Antibody variants against a DUF2442 domain-containing protein

The target is a DUF2442 domain-containing protein from Eubacteriales.

Target sequence: MKIRMVGTHWEGDDLSGIFLDITFSNEQTVLLPLTEKAHDLAFTELLEDDRICRPKTDGDRVYWVGGPSLSCAEILQMVRGNSG

Starting antibody Fv, with heavy (H:) and light (L:) chains each numbered sequentially: VH: EVQLQQSGTVLARPGTSVKMSCKASGYIFTNYSIHWVKQRPGQGLEWIGSIDPKKGKTNYKQKFKGKAKLTAVTSASTAYMEVNSLTNEDSAVYYCTRSGFSHSLLYWGQGTLVTVSA VL: DIQMTQTTSSLSASLGDRVTIGCRASQDIKGALNWYQQKPDGAVRLLIYYTDDLVSGVPSRFSGSGSGTHFSLTISNLEQEDIGTYFCHQSYSGIRTFGSGTKLEIK

All structures and outcomes here are computed predictions, and none has been confirmed by experiment.

1. Q: What does L:Y50F, in CDR-L2, do to the starting design, our first baseline? A: It ranks lower. L:Tyr50 lies against target Cys53 and Arg54, whereas the phenylalanine variant cannot be placed reliably. Only a hydroxyl is removed, but that group has no evident hydrogen-bond partner in this baseline, so the contacts leave the drop unexplained.

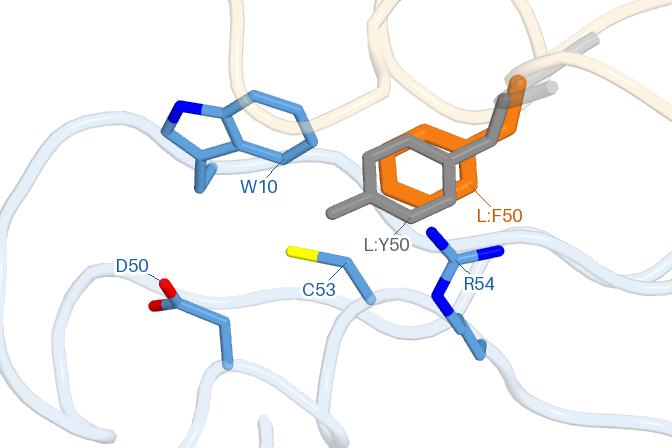
L:Y50F near target Trp10, Asp50, Cys53 and Arg54, with the old side chain gray, the new one orange and the target's residues blue. Only one of the repeated predictions is pictured each time, with dashes for its possible hydrogen bonds; only those that persist from model to model count as bonds in the text.

2. Q: How does H:H103W fare in CDR-H3? A: It is predicted to be very damaging. H:His103 rests against target Trp10 and hydrogen-bonds to its backbone. With tryptophan, the model finds no dependable binding arrangement. The larger ring may be unable to fit beside this target loop while keeping the hydrogen bond.

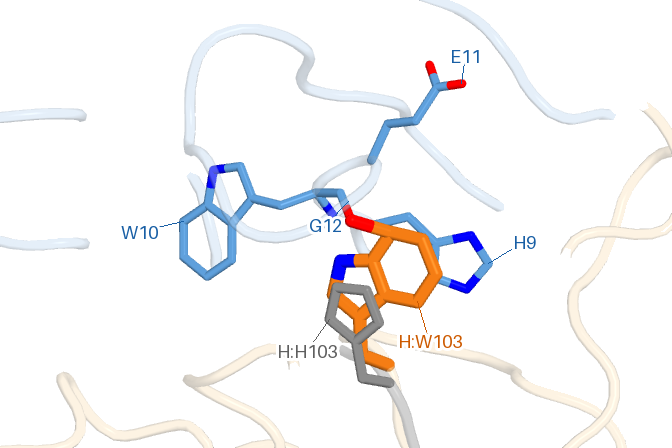
H:H103W beside target His9, Trp10, Glu11 and Gly12.

3. Q: What happens with a larger ring in CDR-L2, L:Y50W? A: It is predicted to be tolerated. Tryptophan keeps the packing on target Cys53 and Arg54 and reaches target Asp50. Elsewhere, H:Tyr32 meets target Leu31, H:Arg98 forms a salt bridge with target Asp21, and H:Ser102 hydrogen-bonds to the backbone of target Cys53, while L:Ser56 stops packing on target Arg4. These shifts bring no net gain, so tyrosine stays.

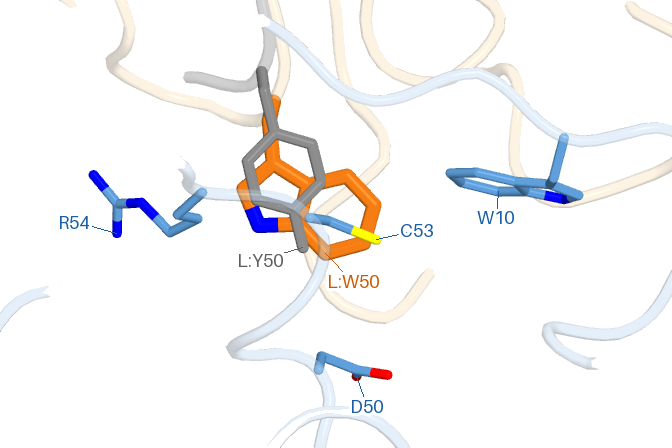
L:Y50W with target Trp10, Asp50, Cys53 and Arg54.

4. Q: What is the effect of L:S93V in CDR-L3? A: The ranking is essentially unchanged. L:Ser93 only grazes target Asp13, and valine has no lasting contact, although L:Val55 now touches target Met5. The position seems too peripheral to matter much, and serine is retained.

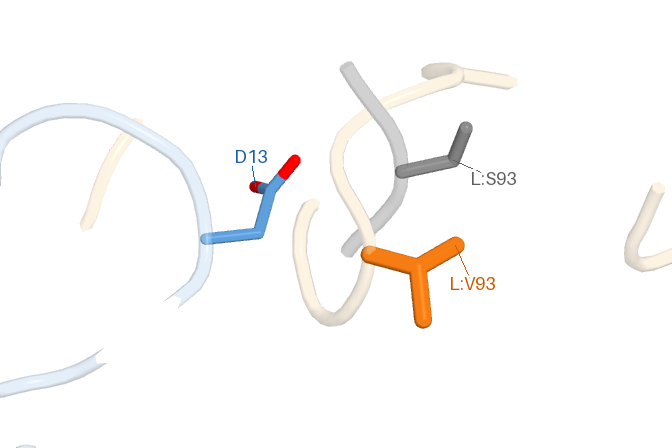
L:S93V near target Asp13.

5. Q: Where does H:G100R, in CDR-H3, leave the design? A: It is less likely to bind, by the model. H:Gly100 brushes target His9 and Asp21, and the arginine variant has no trustworthy placement. Arginine could in principle pair with that aspartate, but there may be too little room for a long side chain.

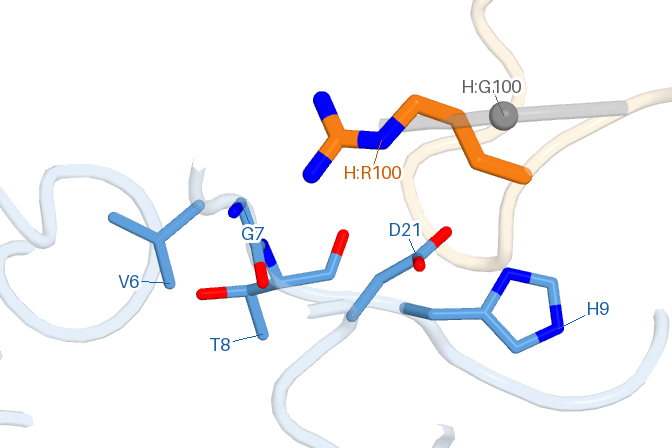
H:G100R laid onto the earlier design's pose, with target Val6, Gly7, Thr8, His9 and Asp21.

6. Q: What comes of lengthening an acid in CDR-L2 with L:D52E? A: It is predicted to be harmless, with no gain. Glutamate preserves the salt bridge from L:Asp52 to target Arg54 and also packs against that arginine, while H:Tyr32 picks up target Leu31. Charge appears to count for more than length here. The baseline keeps aspartate.

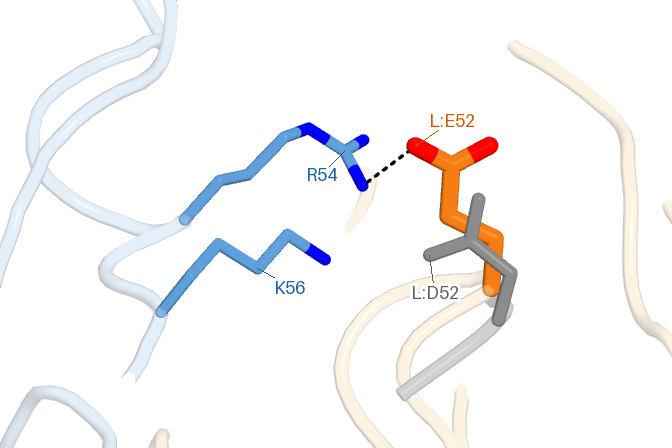
L:D52E with target Arg54 and Lys56.

7. Q: How does the model judge L:G94D in CDR-L3? A: It ranks far worse. The backbone of L:Gly94 hydrogen-bonds to target Asp13, and the replacement leaves the complex uncertain. One acid may repel the other, or the loop may need a backbone shape that glycine adopts most easily.

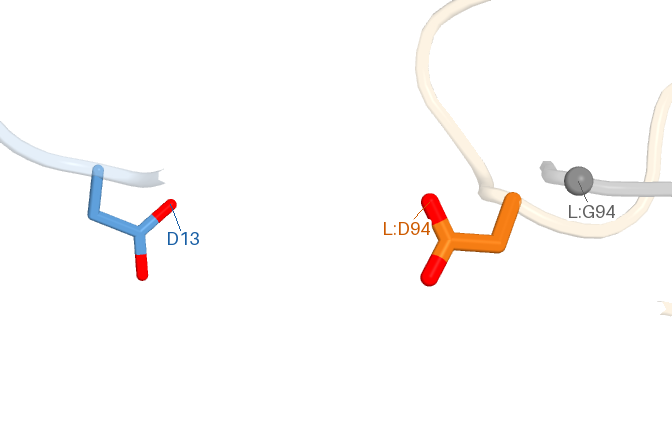
L:G94D near target Asp13.

8. Q: What does H:S102M do in CDR-H3? A: It is predicted to be helpful and becomes the baseline. H:Ser102 makes a backbone-to-backbone hydrogen bond with target Thr8. Methionine keeps it and adds packing against target Thr8, Trp10 and Cys53, probably filling space that serine leaves empty. In addition, H:Tyr32 gains target Leu31, and L:Asp53 moves its salt bridge from target Lys56 to Arg54.

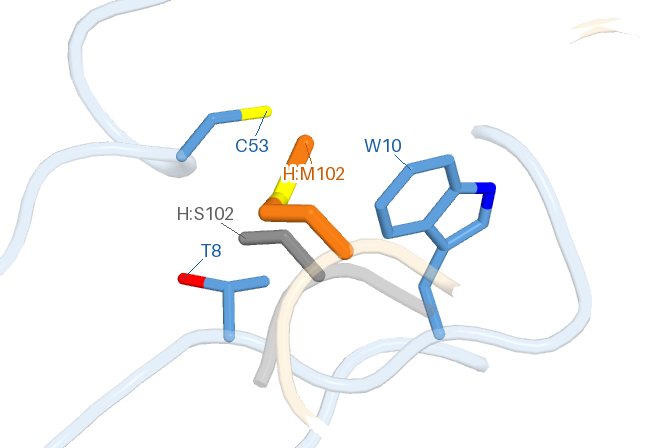
H:S102M among target Thr8, Trp10 and Cys53.

9. Q: What if CDR-L2 takes an extra acid, L:Y50D? A: This variant ranks much lower. The tyrosine's packing on target Cys53 and Arg54 gives way to an interface the model cannot settle. Aspartate might seem a natural partner for the arginine, but it removes a broad ring and brings negative charge near target Asp50, either of which could be costly.

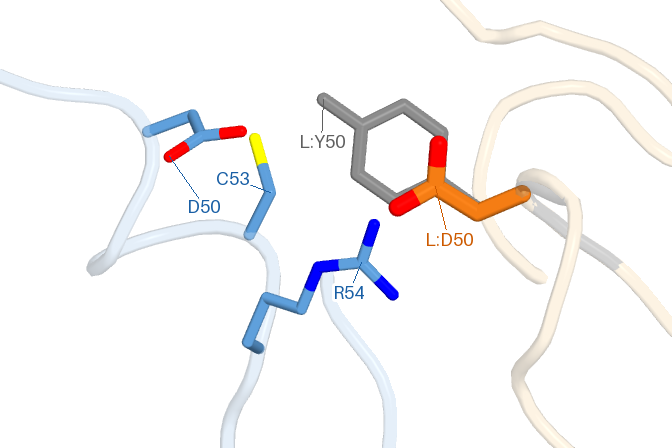
L:Y50D laid onto the earlier design's pose, with target Asp50, Cys53 and Arg54.

10. Q: How does an added hydroxyl in CDR-H3, H:F101Y, turn out? A: It is predicted to be very harmful. H:Phe101 sits against the target's strand residues Met5, Val6, Gly7 and Asp21, but no convincing complex emerges with tyrosine. The site may be a snug fit for a nonpolar ring, unable to accept a polar tip.

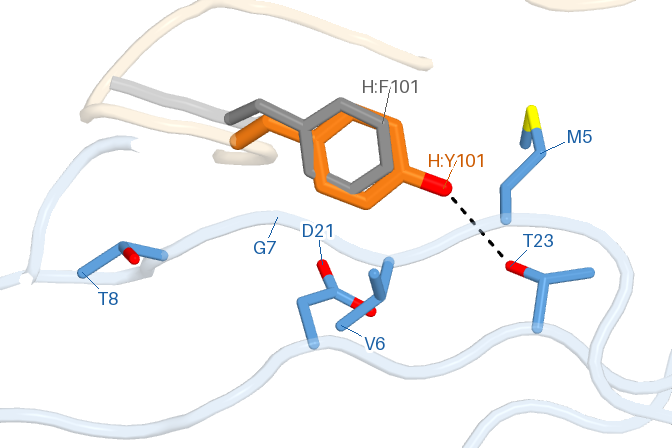
H:F101Y with target Met5, Val6, Gly7, Thr8, Asp21 and Thr23.

11. Q: What follows from L:G31D in CDR-L1? A: It ranks higher and is carried forward. Glycine has no regular partner, whereas L:Asp31 forms a salt bridge with target Arg54. L:Tyr50 also begins to pack against target Asp50 and hydrogen-bond to it. The new acid lies close to the like charge of target Asp50, but the gains apparently outweigh that repulsion.

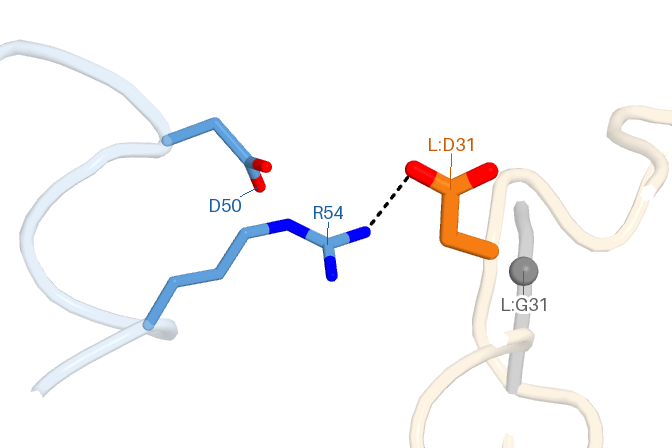
L:G31D with target Asp50 and Arg54.

12. Q: How does a positive charge in CDR-H3, H:F101K, compare with the baseline? A: By the model, it is far less likely to bind. The ring that covers target Met5, Val6, Gly7 and Asp21 is gone, and the placement becomes unreliable despite the acid nearby. Together with the tyrosine variant, this suggests that the site needs phenylalanine's shape and nonpolar character.

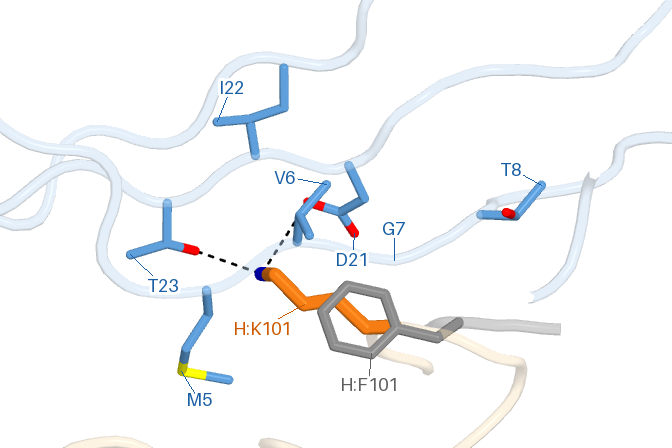
H:F101K with target Met5, Val6, Gly7, Thr8, Asp21, Ile22 and Thr23.

13. Q: What does L:Y50W do on the present baseline? A: This time it ranks worse. L:Tyr50 now hydrogen-bonds to target Asp50 and packs on target Asp50, Cys53 and Arg54, while tryptophan keeps only the Cys53 contact. Tyrosine probably has more to lose than it did in variant 3, so a replacement tolerated on one baseline needs retesting on another.

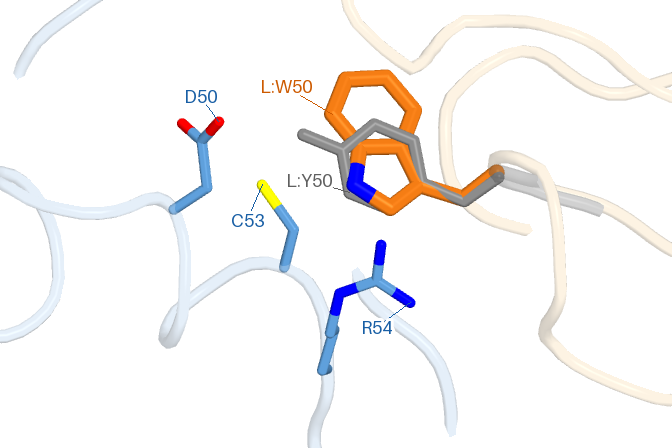
L:Y50W with target Asp50, Cys53 and Arg54.

14. Q: What is the result of L:A32Y in CDR-L1? A: It is predicted to be advantageous and joins the baseline. Alanine makes no consistent contact, but L:Tyr32 reaches target Trp10. Its ring likely covers more of the tryptophan that H:Met102 and H:His103 already touch.

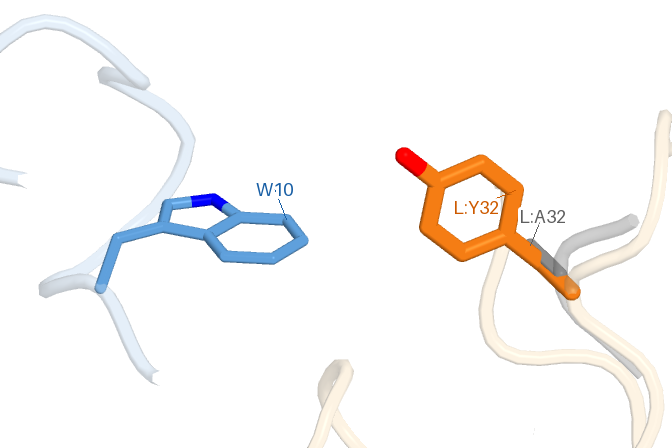
L:A32Y beside target Trp10.

15. Q: How does exchanging hydrophobic residues in CDR-H3, H:M102L, work out? A: It ranks lower. Leucine keeps both the backbone hydrogen bond to target Thr8 and the packing on target Thr8, Trp10 and Cys53, so its own contacts do not explain the result. L:Tyr50, however, loses its hydrogen bond to target Asp50. Branched leucine may disturb its neighbours where flexible methionine adapts.

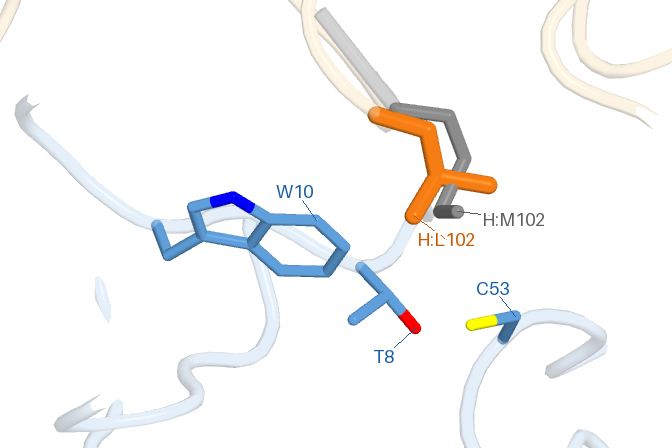
H:M102L among target Thr8, Trp10 and Cys53.

16. Q: What does the model make of H:Y27F in CDR-H1? A: It is predicted to be neutral, and tyrosine stays. The faint contact of H:Tyr27 with target Thr29 disappears, as does the packing of H:Tyr32 on target Leu31. Neither seems to contribute much.

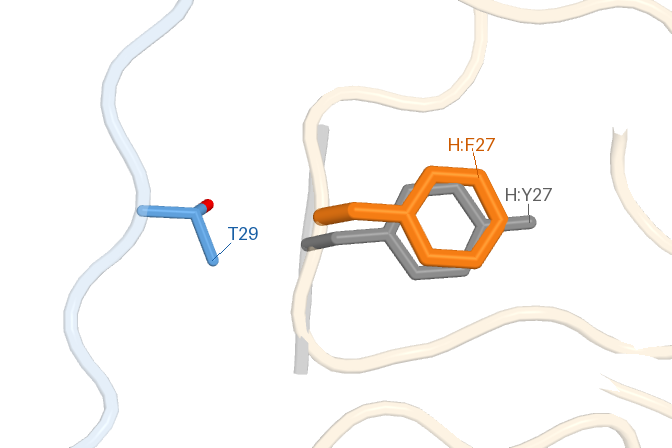
H:Y27F near target Thr29.

17. Q: How does H:N31D fare in CDR-H1? A: It ranks about level with the baseline and is not adopted. H:Asn31 packs on target Leu31, and its backbone hydrogen-bonds to target His9. The similarly shaped aspartate keeps only the packing, which suggests that the hydrogen bond is dispensable.

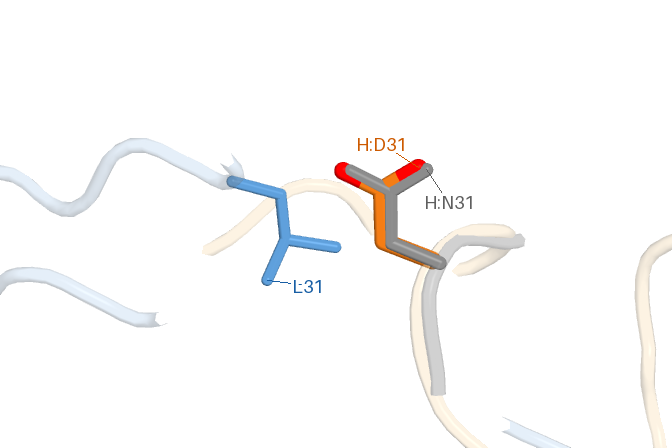
H:N31D beside target Leu31.

18. Q: What happens with H:Y32N in CDR-H1? A: It is predicted to be harmful. H:Tyr32 lies against target His9, Asp21 and Leu31 and hydrogen-bonds to Asp21. Asparagine offers just a hydrogen bond to target His9, and L:Tyr50 again loses its bond to target Asp50. A small amide apparently cannot replace the ring's surface and reach.

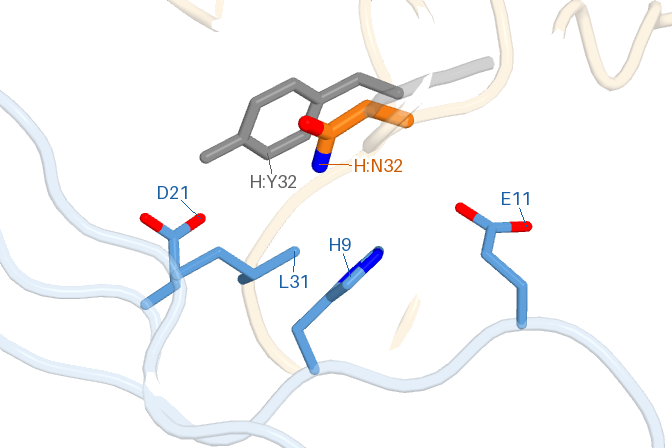
H:Y32N with target His9, Glu11, Asp21 and Leu31.

The best design overall is variant 14, which carries H:S102M + L:G31D + L:A32Y. It ranks far higher than the start, and its predicted interface is moderately confident.

Final sequence: VH: EVQLQQSGTVLARPGTSVKMSCKASGYIFTNYSIHWVKQRPGQGLEWIGSIDPKKGKTNYKQKFKGKAKLTAVTSASTAYMEVNSLTNEDSAVYYCTRSGFMHSLLYWGQGTLVTVSA VL: DIQMTQTTSSLSASLGDRVTIGCRASQDIKDYLNWYQQKPDGAVRLLIYYTDDLVSGVPSRFSGSGSGTHFSLTISNLEQEDIGTYFCHQSYSGIRTFGSGTKLEIK

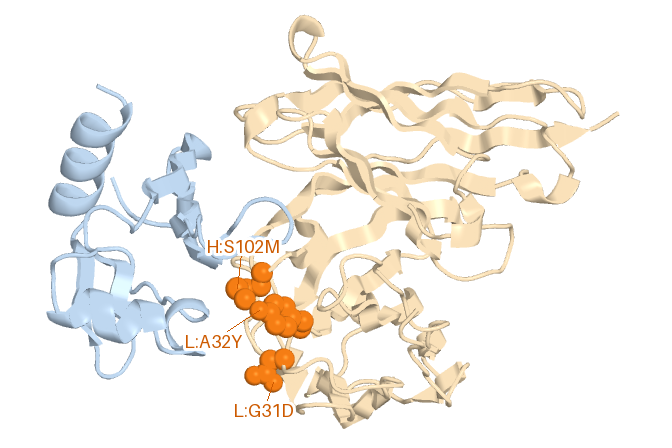
The whole final complex, with the target pale blue, the binder pale orange and the side chains that differ from the start as orange spheres.

For this target, the predictions favor an interface centred on CDR-H3. H:Phe101 supplies a nonpolar ring against target Met5, Val6, Gly7 and Asp21. H:Met102 supplies a flexible hydrophobic chain among target Thr8, Trp10 and Cys53, and H:His103 a compact ring that can hydrogen-bond at target Trp10. Tyrosines suit the surrounding positions: L:Tyr32 on target Trp10, H:Tyr32 at target Asp21, and L:Tyr50 across target Asp50, Cys53 and Arg54. Target Arg54 invites acids, here L:Asp31, L:Asp52 and L:Asp53, with glutamate also tolerated at L:52.

The predictions argue against polar or charged replacements for H:Phe101, leucine at H:102, tryptophan at H:103, and giving up the tyrosine at L:50 or H:32. They also favor glycine over the charged residues tried at H:100 and L:94. The replacements tried at H:27, H:31 and L:93 make little difference, while the modelled gains come from giving small residues beside target Trp10 and Arg54 a side chain that can reach them.